The target is a PAS domain-containing protein from Methanospirillum: MNRQYKKTTAMAFRCKADAALGFEYVDEGSRHVTGYTQTDLVEAGQVCLPDLIQQGEREQVRQQIQDGINREGSFAVQFSMVTKDKTVVEGILIGKGIFPKPLMISGIEGYIVRMQE

The starting antibody Fv, numbered sequentially along each chain: VH: QVQLVQSGAEVRKPGASVTVSCKTSGYDKNDPLIVWVRQAPGQGLEWMGVIFIPSGRTYFAQKFKGRVTLTRDTSTSTVFMELSSLRSDDTAIYYCARWYFTFTEDGVFMLLTFWGQGTLVTVSS VL: DIVMTQSPLSLPVTPGEAASISCRSSQSLLDSNGNDYLDWYLQKPGQSPQLLIYLASHRDTGVPHRFSGSGSGTEFTLKISRVEAEDVGVYYCMQLYDGITFGQGTKVEIK

Predicted starting complex, target first:
Amino acid sequence: MNRQYKKTTAMAFRCKADAALGFEYVDEGSRHVTGYTQTDLVEAGQVCLPDLIQQGEREQVRQQIQDGINREGSFAVQFSMVTKDKTVVEGILIGKGIFPKPLMISGIEGYIVRMQE
Amino acid sequence: QVQLVQSGAEVRKPGASVTVSCKTSGYDKNDPLIVWVRQAPGQGLEWMGVIFIPSGRTYFAQKFKGRVTLTRDTSTSTVFMELSSLRSDDTAIYYCARWYFTFTEDGVFMLLTFWGQGTLVTVSS
Amino acid sequence: DIVMTQSPLSLPVTPGEAASISCRSSQSLLDSNGNDYLDWYLQKPGQSPQLLIYLASHRDTGVPHRFSGSGSGTEFTLKISRVEAEDVGVYYCMQLYDGITFGQGTKVEIK
């Protein structure tokens, strides 16, 4: 059953501005992109955004998100993604900061794109 | 190394306008926003407004709406603050400050780490 | 506008003693993510303000560990465990929950 074949390479997400960068929202593409369901990521909180990044790349990806937001309010970062079954695949993390008020960033939102290799 | 360099001191008469520039140097010119703050002699700090550099969008403290204009010139990495209809109580040091996003183990935050040197504007009759 | 109230406004200290500065906001600065939008700044004589503490409790890069921030919601405290001569100046709390407002400032000076 493939009700989400249009999203097989991408998922939408929103993360909280907290220590974990926990998922506040993902769309149904999350299963195909990461192996985790919406319930796994949002309600159960099984993994947070950094947990999807290969451990050796986490600091570099964090810095690139920071630099992108500071430079233009947005980011596009290539990374090695660790899926639920522990497969490592190439991904792109595209997003922007969420500014509900002029000087407040409440989180980040965007897309995770799974590359085919 | 991030530096914000402001234009020099200004003297104006009441009713005139003044423009203070704030140029970024020693780093990337694409920072998302610049904040303007002033300090009257012997007084505390007072926020005036903010400009988002990529879009040019602005947001002002209520006290300054209608009198403050913020603009940017991305080709020269410069932001301009214009205060119109000057009064003697507008005599102050005017600062620009860079909003800076930081992403730490404690979360995703913003802060005003880098400040310009200040520009004295004197309004006297 | 969110009103920020500091106390004391003047704080003479002997070098090596602890100092404590209070800041109270007219409404909660705590967002739904658990972040308190409260910063602390030091303005040394003749200088621009410099950031010490962001989000109530986090030291900015290079800030000595003798500075610590605490509190949440509407009540916040900056502590200096052992005041040094270089710590003189005016300390400001600042909210950035909705726009910006500063406290009145606390002048710390050596007596």
């Amino acid at each position: 059953m493939n009700r989400q074949y249009k999203k097989t390479t991408a998922m939408a997400f929103r993360c909280k501005a907290d220590a974990a960068l926990g998922f506040e929202y993902v769309d149904e593409g999350s299963r195909h992109v990461t192996g985790y369901t919406q319930t796994d990521l949002v309600e159960a909180g099984q993994v947070c955004l950094p947990d999807l990044i290969q451990q050796g790349e986490r600091e570099q990806v964090r810095q690139q998100i920071q630099d992108g937001i500071n430079r233009e309010g947005s980011f596009a970062v290539q990374f090695s993604m660790v899926t639920k079954d522990k497969t490592v695949v190439e991904g792109i993390l595209i997003g922007k900061g969420i500014f509900p008020k002029p000087l407040m960033i409440s989180g980040i939102e965007g897309y995770i794109v799974r590359m085919q290799e | 190394q991030v530096q914000l360099v402001q234009s020099g001191a200004e003297v104006r008469k009441p009713g005139a306008s003044v423009t203070v520039s704030c140029k970024t140097s020693g780093y990337d010119k694409n920072d998302p926003l610049i904040v303007w703050v002033r300090q009257a002699p012997g007084q505390g700090l007072e926020w005036m407004g903010v400009i988002f550099i990529p879009s040019g969008r602005t947001y002002f403290a209520q006290k300054f709406k209608g009198r403050v204009t913020l603009t940017r010139d991305t080709s020269t990495s410069t932001v301009f603050m214009e205060l119109s209809s000057l009064r003697s109580d507008d005599t102050a040091i005017y600062y620009c400050a860079r909003w800076y996003f930081t992403f730490t183990e404690d979360g995703v935050f913003m802060l005003l780490t880098f400040w310009g040197q200040g520009t004295l504007v004197t309004v006297s009759s | 506008d969110i009103v920020m109230t500091q106390s004391p406004l003047s704080l003479p200290v002997t070098p090596g003693e602890a100092a404590s500065i209070s800041c109270r906001s007219s409404q909660s600065l705590l967002d739904s993510n658990g972040n308190d939008y409260l910063d602390w700044y030091l303005q040394k004589p003749g200088q621009s303000p410099q950031l010490l503490i962001y989000l109530a409790s986090h030291r900015d890069t290079g800030v000595p560990h003798r500075f610590s921030g605490s509190g949440s919601g509407t009540e916040f405290t900056l502590k200096i465990s052992r005041v040094e001569a270089e710590d003189v100046g005016v300390y400001y709390c600042m909210q950035l929950y909705d726009g910006i407002t500063f406290g009145q400032g606390t002048k710390v000076e050596i007596k």

Structures and binding outcomes here are all computed predictions, not measurements.

## Candidate 1: heavy 104 and light 97

Swapping T to Y at heavy position 104 and Y to F at light position 97 is predicted to make the binder neither tighter nor looser than the starting design, our first baseline. In CDR-H3, T104 only grazes target R62, whereas the tyrosine lies against target L21, P50 and R62. In CDR-L3, F97 keeps the tyrosine's contact with target M104, suggesting that the hydroxyl is dispensable. The added contact brings no evident gain, and neither swap is kept.

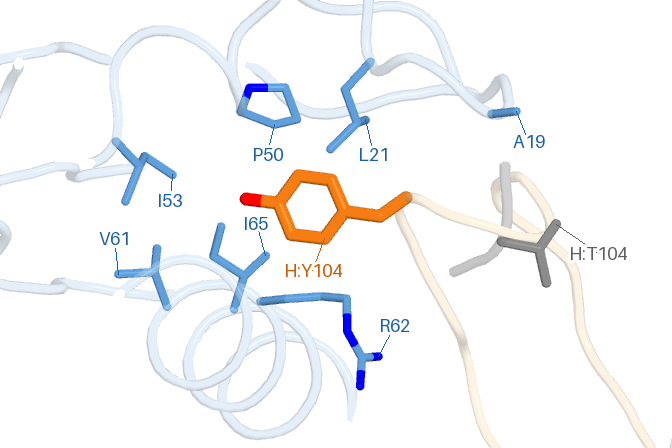
T to Y at heavy 104 near target L21, P50 and R62, with the old side chain gray, the new one orange and target residues blue. The close-ups each come from a single predicted structure, whose polar contacts are dashed; the discussion ignores those that don't recur across predictions.

## Candidate 2: light 97 and 99

With Y to H at light position 97 and G to S at light position 99, predicted binding is diminished. In the baseline, Y97 rests on target M104 and G99 brushes target L103. The candidate cannot be placed reliably, so its contacts are unknown. Histidine may be too polar beside methionine, or CDR-L3 may need glycine's flexibility. The baseline stands.

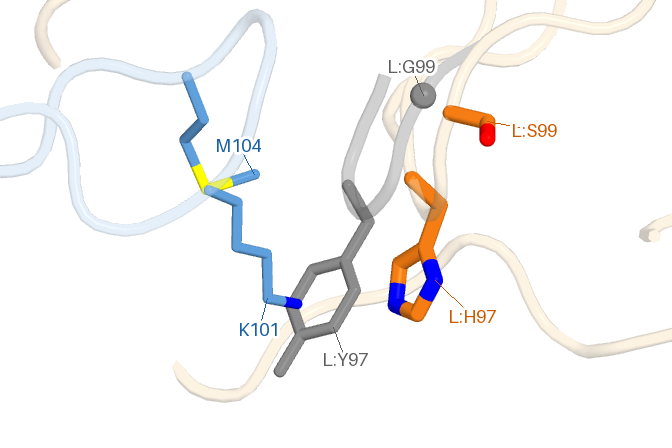
Y to H at light 97 and G to S at light 99, with target K101 and M104.

## Candidate 3: heavy 32 and 109

The short version for P to F at heavy position 32 and F to L at heavy position 109: better predicted binding. In CDR-H1, proline contacts only target N70. Phenylalanine spreads across target N70, E72, G73 and F99 and forms a backbone-to-backbone hydrogen bond with N70, helped perhaps by having the amide hydrogen that proline lacks. Heavy 109 goes from grazing target I105 to no consistent contact. Position 32 is the likelier source of the gain, though it is not isolated. Both swaps enter the baseline.

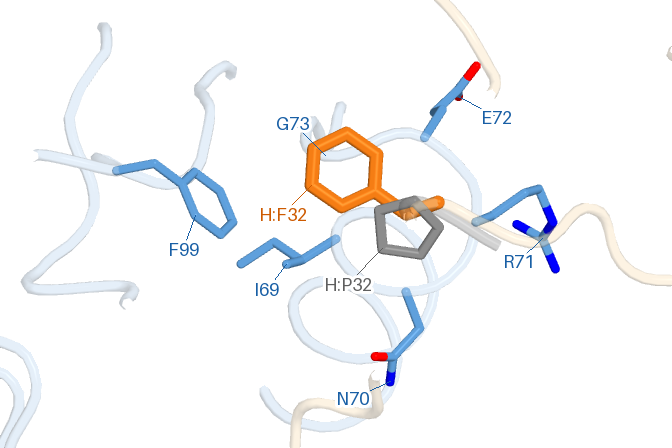
P to F at heavy 32, with target N70, E72, G73 and F99.

## Candidate 4: heavy 108 and light 33

The variant with V to Y at heavy position 108 and N to W at light position 33 is predicted to bind less avidly than the baseline. Heavy Y108 keeps valine's contact with target A17 and adds I105. In CDR-L1, light 33 goes from marginal contact to lying against target K16 and E24. However, heavy V35 loses target L103 and heavy W99 loses target I69, so the bulkier side chains may disturb the central fit. Both are dropped.

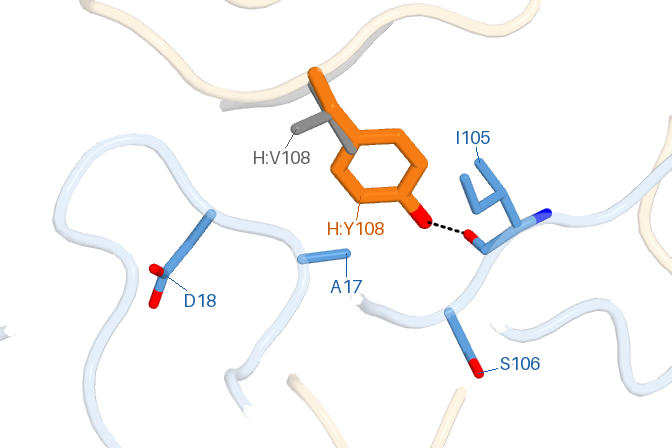
V to Y at heavy 108, with target A17, D18, I105 and S106.

## Candidate 5: heavy 59 and light 96

When Y to K at heavy position 59 and L to F at light position 96 are introduced, the predicted complex is far weaker. Heavy Y59, in CDR-H2, normally rests on target P102, while light L96 skims target L103 and M104. No trustworthy pose emerges for the candidate. Losing a ring against proline could hurt, as could crowding beside this hydrophobic loop. The baseline is unchanged.

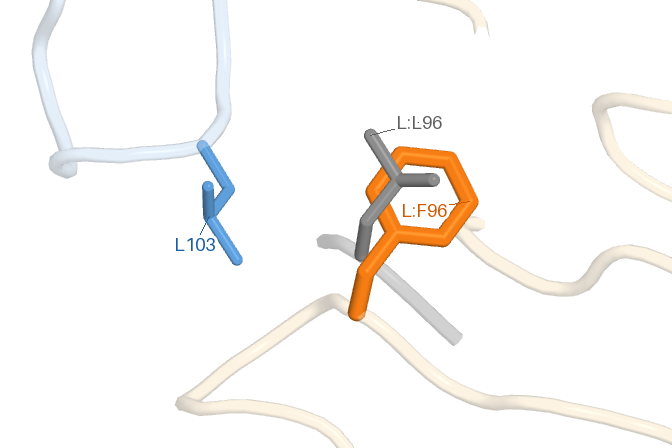
L to F at light 96, with target L103.

## Candidate 6: heavy 98 and 105

Swapping R to S at heavy position 98 and E to Y at heavy position 105 is expected to make a looser binder. Serine gives up arginine's faint contact with target N70. Where glutamate only brushes target A19, tyrosine reaches L21, P50, R58 and R62, hydrogen bonding to both arginines' backbones. Meanwhile heavy W99 loses target I69 and F99, and heavy V35 loses target L103. R98 may help shape CDR-H3 despite touching little itself. Neither swap is kept.

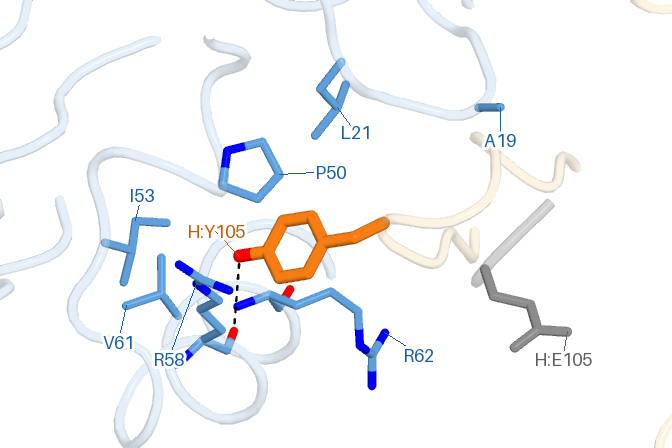
E to Y at heavy 105, with target L21, P50, R58 and R62.

## Candidate 7: heavy 29 and light 98

With K to Q at heavy position 29 and D to A at light position 98, modelled binding is reduced. Heavy 29 makes no lasting contact in either form. Light D98 sits against target K101, which alanine scarcely reaches. Removing a negative charge beside that lysine is the plausible cost, and the baseline stays.

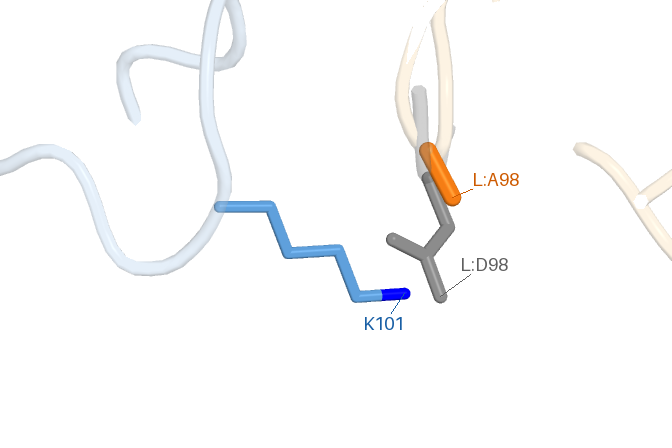
D to A at light 98, with target K101.

## Candidate 8: heavy 29 and 106

The short version for K to L at heavy position 29 and D to W at heavy position 106: about the same predicted binding. Position 29 again stays clear of the target, and 106 trades a glancing contact with target A19 for one with D18. Heavy F103 gains target A17 and D18, while heavy Y100 loses its hydrogen bond to target Q66. Extra hydrophobic bulk seems to do little where it has nothing to cover. Neither swap carries forward.

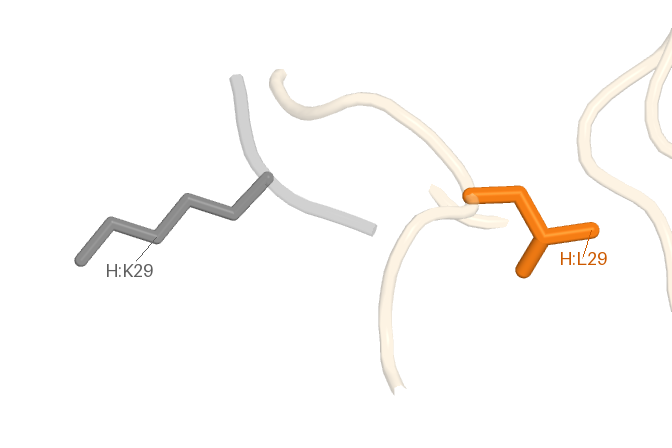
K to L at heavy 29, with no target residue near enough to draw.

## Candidate 9: heavy 31 and 32

The variant with D to F at heavy position 31 and F to Q at heavy position 32 is expected to bind less avidly than the baseline. F31, like the aspartate, only skims target N70 and R71. Q32 loses the backbone hydrogen bond and the contacts with target E72, G73 and F99. Glutamine also has an amide hydrogen, so the ring's fit is probably what holds this backbone in place. The baseline stands.

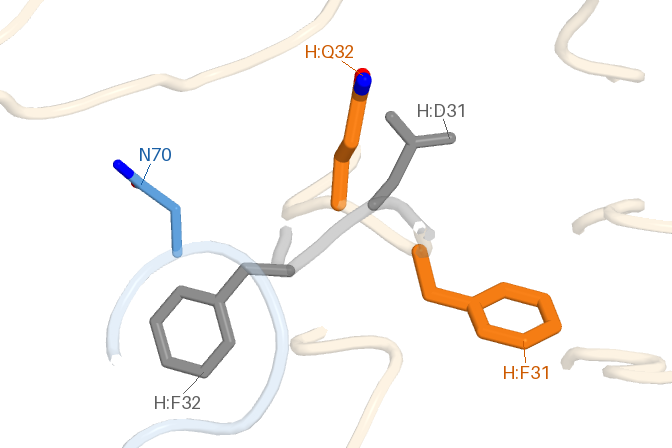
D to F at heavy 31 and F to Q at heavy 32, with target N70.

## Candidate 10: heavy 100 and 101

When Y to W at heavy position 100 and F to Y at heavy position 101 are introduced, the predicted complex is tighter. W100 stays on target N70 but lacks tyrosine's hydrogen bond to Q66. Y101 keeps target I105 and the backbone hydrogen bond to N70, and trades Q66 and I69 for packing on N70, F99 and L103. It also hydrogen bonds to the L103 backbone, a good use for a hydroxyl in hydrophobic surroundings. Heavy F103 gains target D18, I105 and I108. The pair joins the baseline.

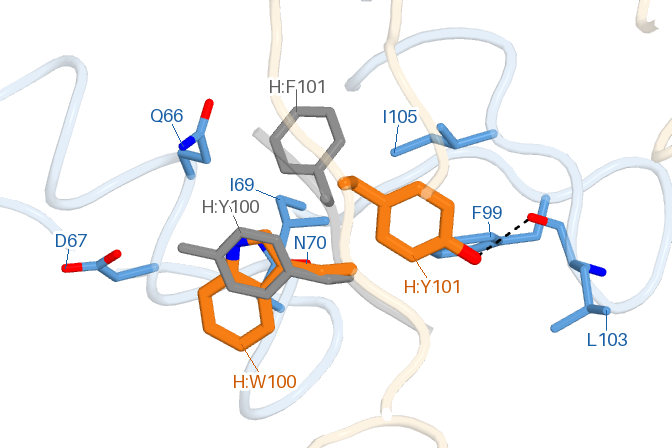
Y to W at heavy 100 and F to Y at heavy 101, with target Q66, N70, F99, L103 and I105.

## Candidate 11: heavy 100 and 101 again

Swapping W to E at heavy position 100 and Y to F at heavy position 101 is predicted to loosen binding. E100 still meets target N70. F101 loses target F99 and L103, including the hydrogen bond, and heavy F103 leaves target I105 and I108. This supports a role for the hydroxyl, although the new charge at 100 may also cost something. Both swaps are discarded.

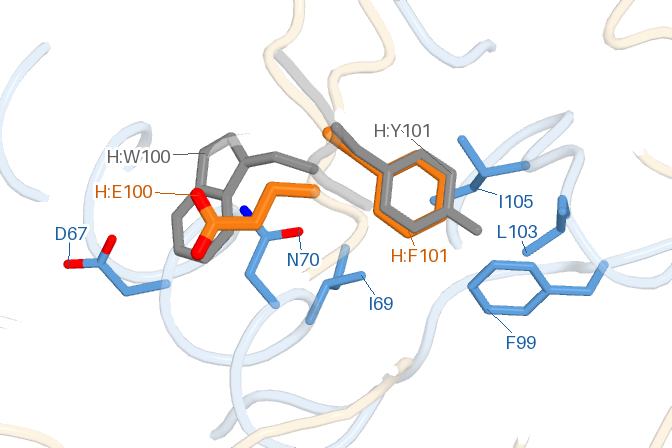
W to E at heavy 100 and Y to F at heavy 101, with target I69, N70, L103 and I105.

## Candidate 12: heavy 100 and 105

With W to L at heavy position 100 and E to Y at heavy position 105, predicted binding is enhanced. Leucine preserves the contact with target N70, so a ring seems unnecessary there. Y105 replaces glutamate's slight touch on target A19 with packing on A19 and A20 and a hydrogen bond to R62. The same tyrosine sits differently in candidate 6, where heavy R98 is replaced, so its value probably depends on the surrounding loop. Both swaps enter the baseline.

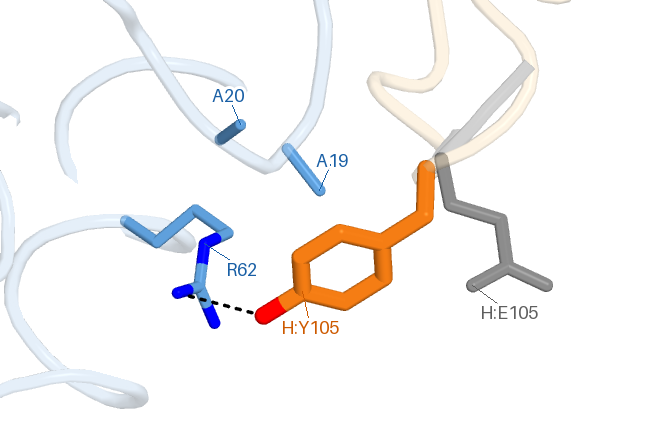
E to Y at heavy 105, with target A19, A20 and R62.

## Candidate 13: heavy 101 and light 33

The short version for Y to L at heavy position 101 and N to D at light position 33: much worse computed binding. Leucine keeps target I69 and I105 but loses F99, L103 and the hydrogen bond to L103. Heavy F32 also leaves target R71, E72 and G73, suggesting that Y101 steadies its neighborhood. Light 33 loses a faint contact with target E24, which may repel the aspartate. The baseline holds.

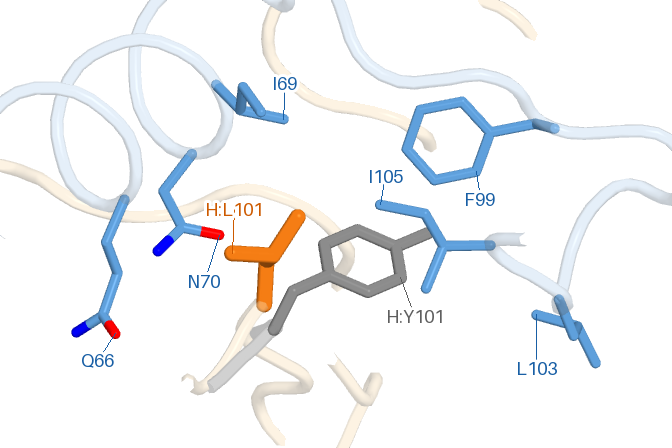
Y to L at heavy 101, with target I69, F99, L103 and I105.

## Candidate 14: heavy 32 and 105

The variant with F to Q at heavy position 32 and Y to T at heavy position 105 is predicted to bind less avidly than the baseline. Q32 gives up all of phenylalanine's steady contacts, echoing candidate 9. The short T105 merely grazes target A19, losing A20 and the hydrogen bond to R62. Either loss could explain the result, and neither swap is kept.

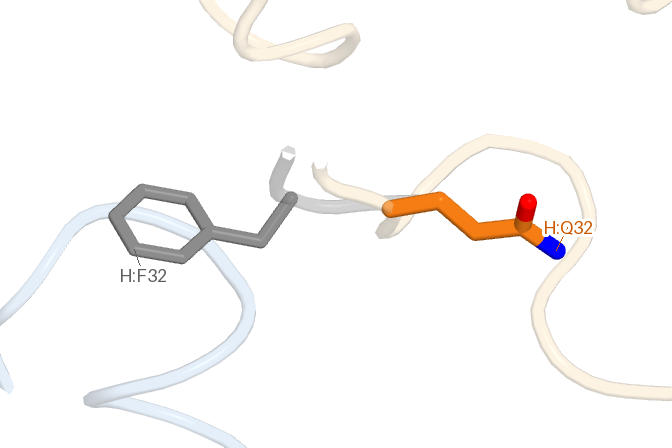
F to Q at heavy 32, with no target residue near enough to draw.

## The resulting design

Candidate 12 is the best overall and is predicted to bind far better than the start. It carries heavy F32, L100, Y101, Y105 and L109, with the light chain unchanged: VH: QVQLVQSGAEVRKPGASVTVSCKTSGYDKNDFLIVWVRQAPGQGLEWMGVIFIPSGRTYFAQKFKGRVTLTRDTSTSTVFMELSSLRSDDTAIYYCARWLYTFTYDGVLMLLTFWGQGTLVTVSS VL: DIVMTQSPLSLPVTPGEAASISCRSSQSLLDSNGNDYLDWYLQKPGQSPQLLIYLASHRDTGVPHRFSGSGSGTEFTLKISRVEAEDVGVYYCMQLYDGITFGQGTKVEIK

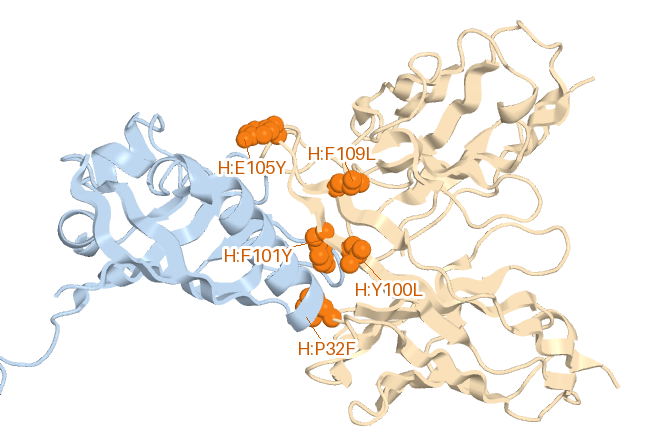
The whole final complex, with the target pale blue, the binder pale orange and side chains that differ from the start as orange spheres.

## What this target wants

The predictions favor a binder that spans the target's helix around Q66 to E72 and its largely hydrophobic loop from F99 to I105. Heavy 101 bridges the two, best as tyrosine, which offers both a ring and a hydrogen bond to the target L103 backbone. Heavy 32 favors an aromatic ring at the helix's end, while leucine suffices at heavy 100. Heavy F103 covers target L21, I69, I105 and I108, and heavy Y105, with heavy R98 retained, reaches target A19, A20 and R62.

The models also favor keeping heavy Y59 on target P102, an acidic light 98 beside target K101, and tyrosine or phenylalanine at light 97. They disfavor glutamine at heavy 32, leucine at heavy 101, and added bulk at heavy 108 with light 33, though every swap is tested with a partner. New contacts at the rim seem to help only when the central fit survives.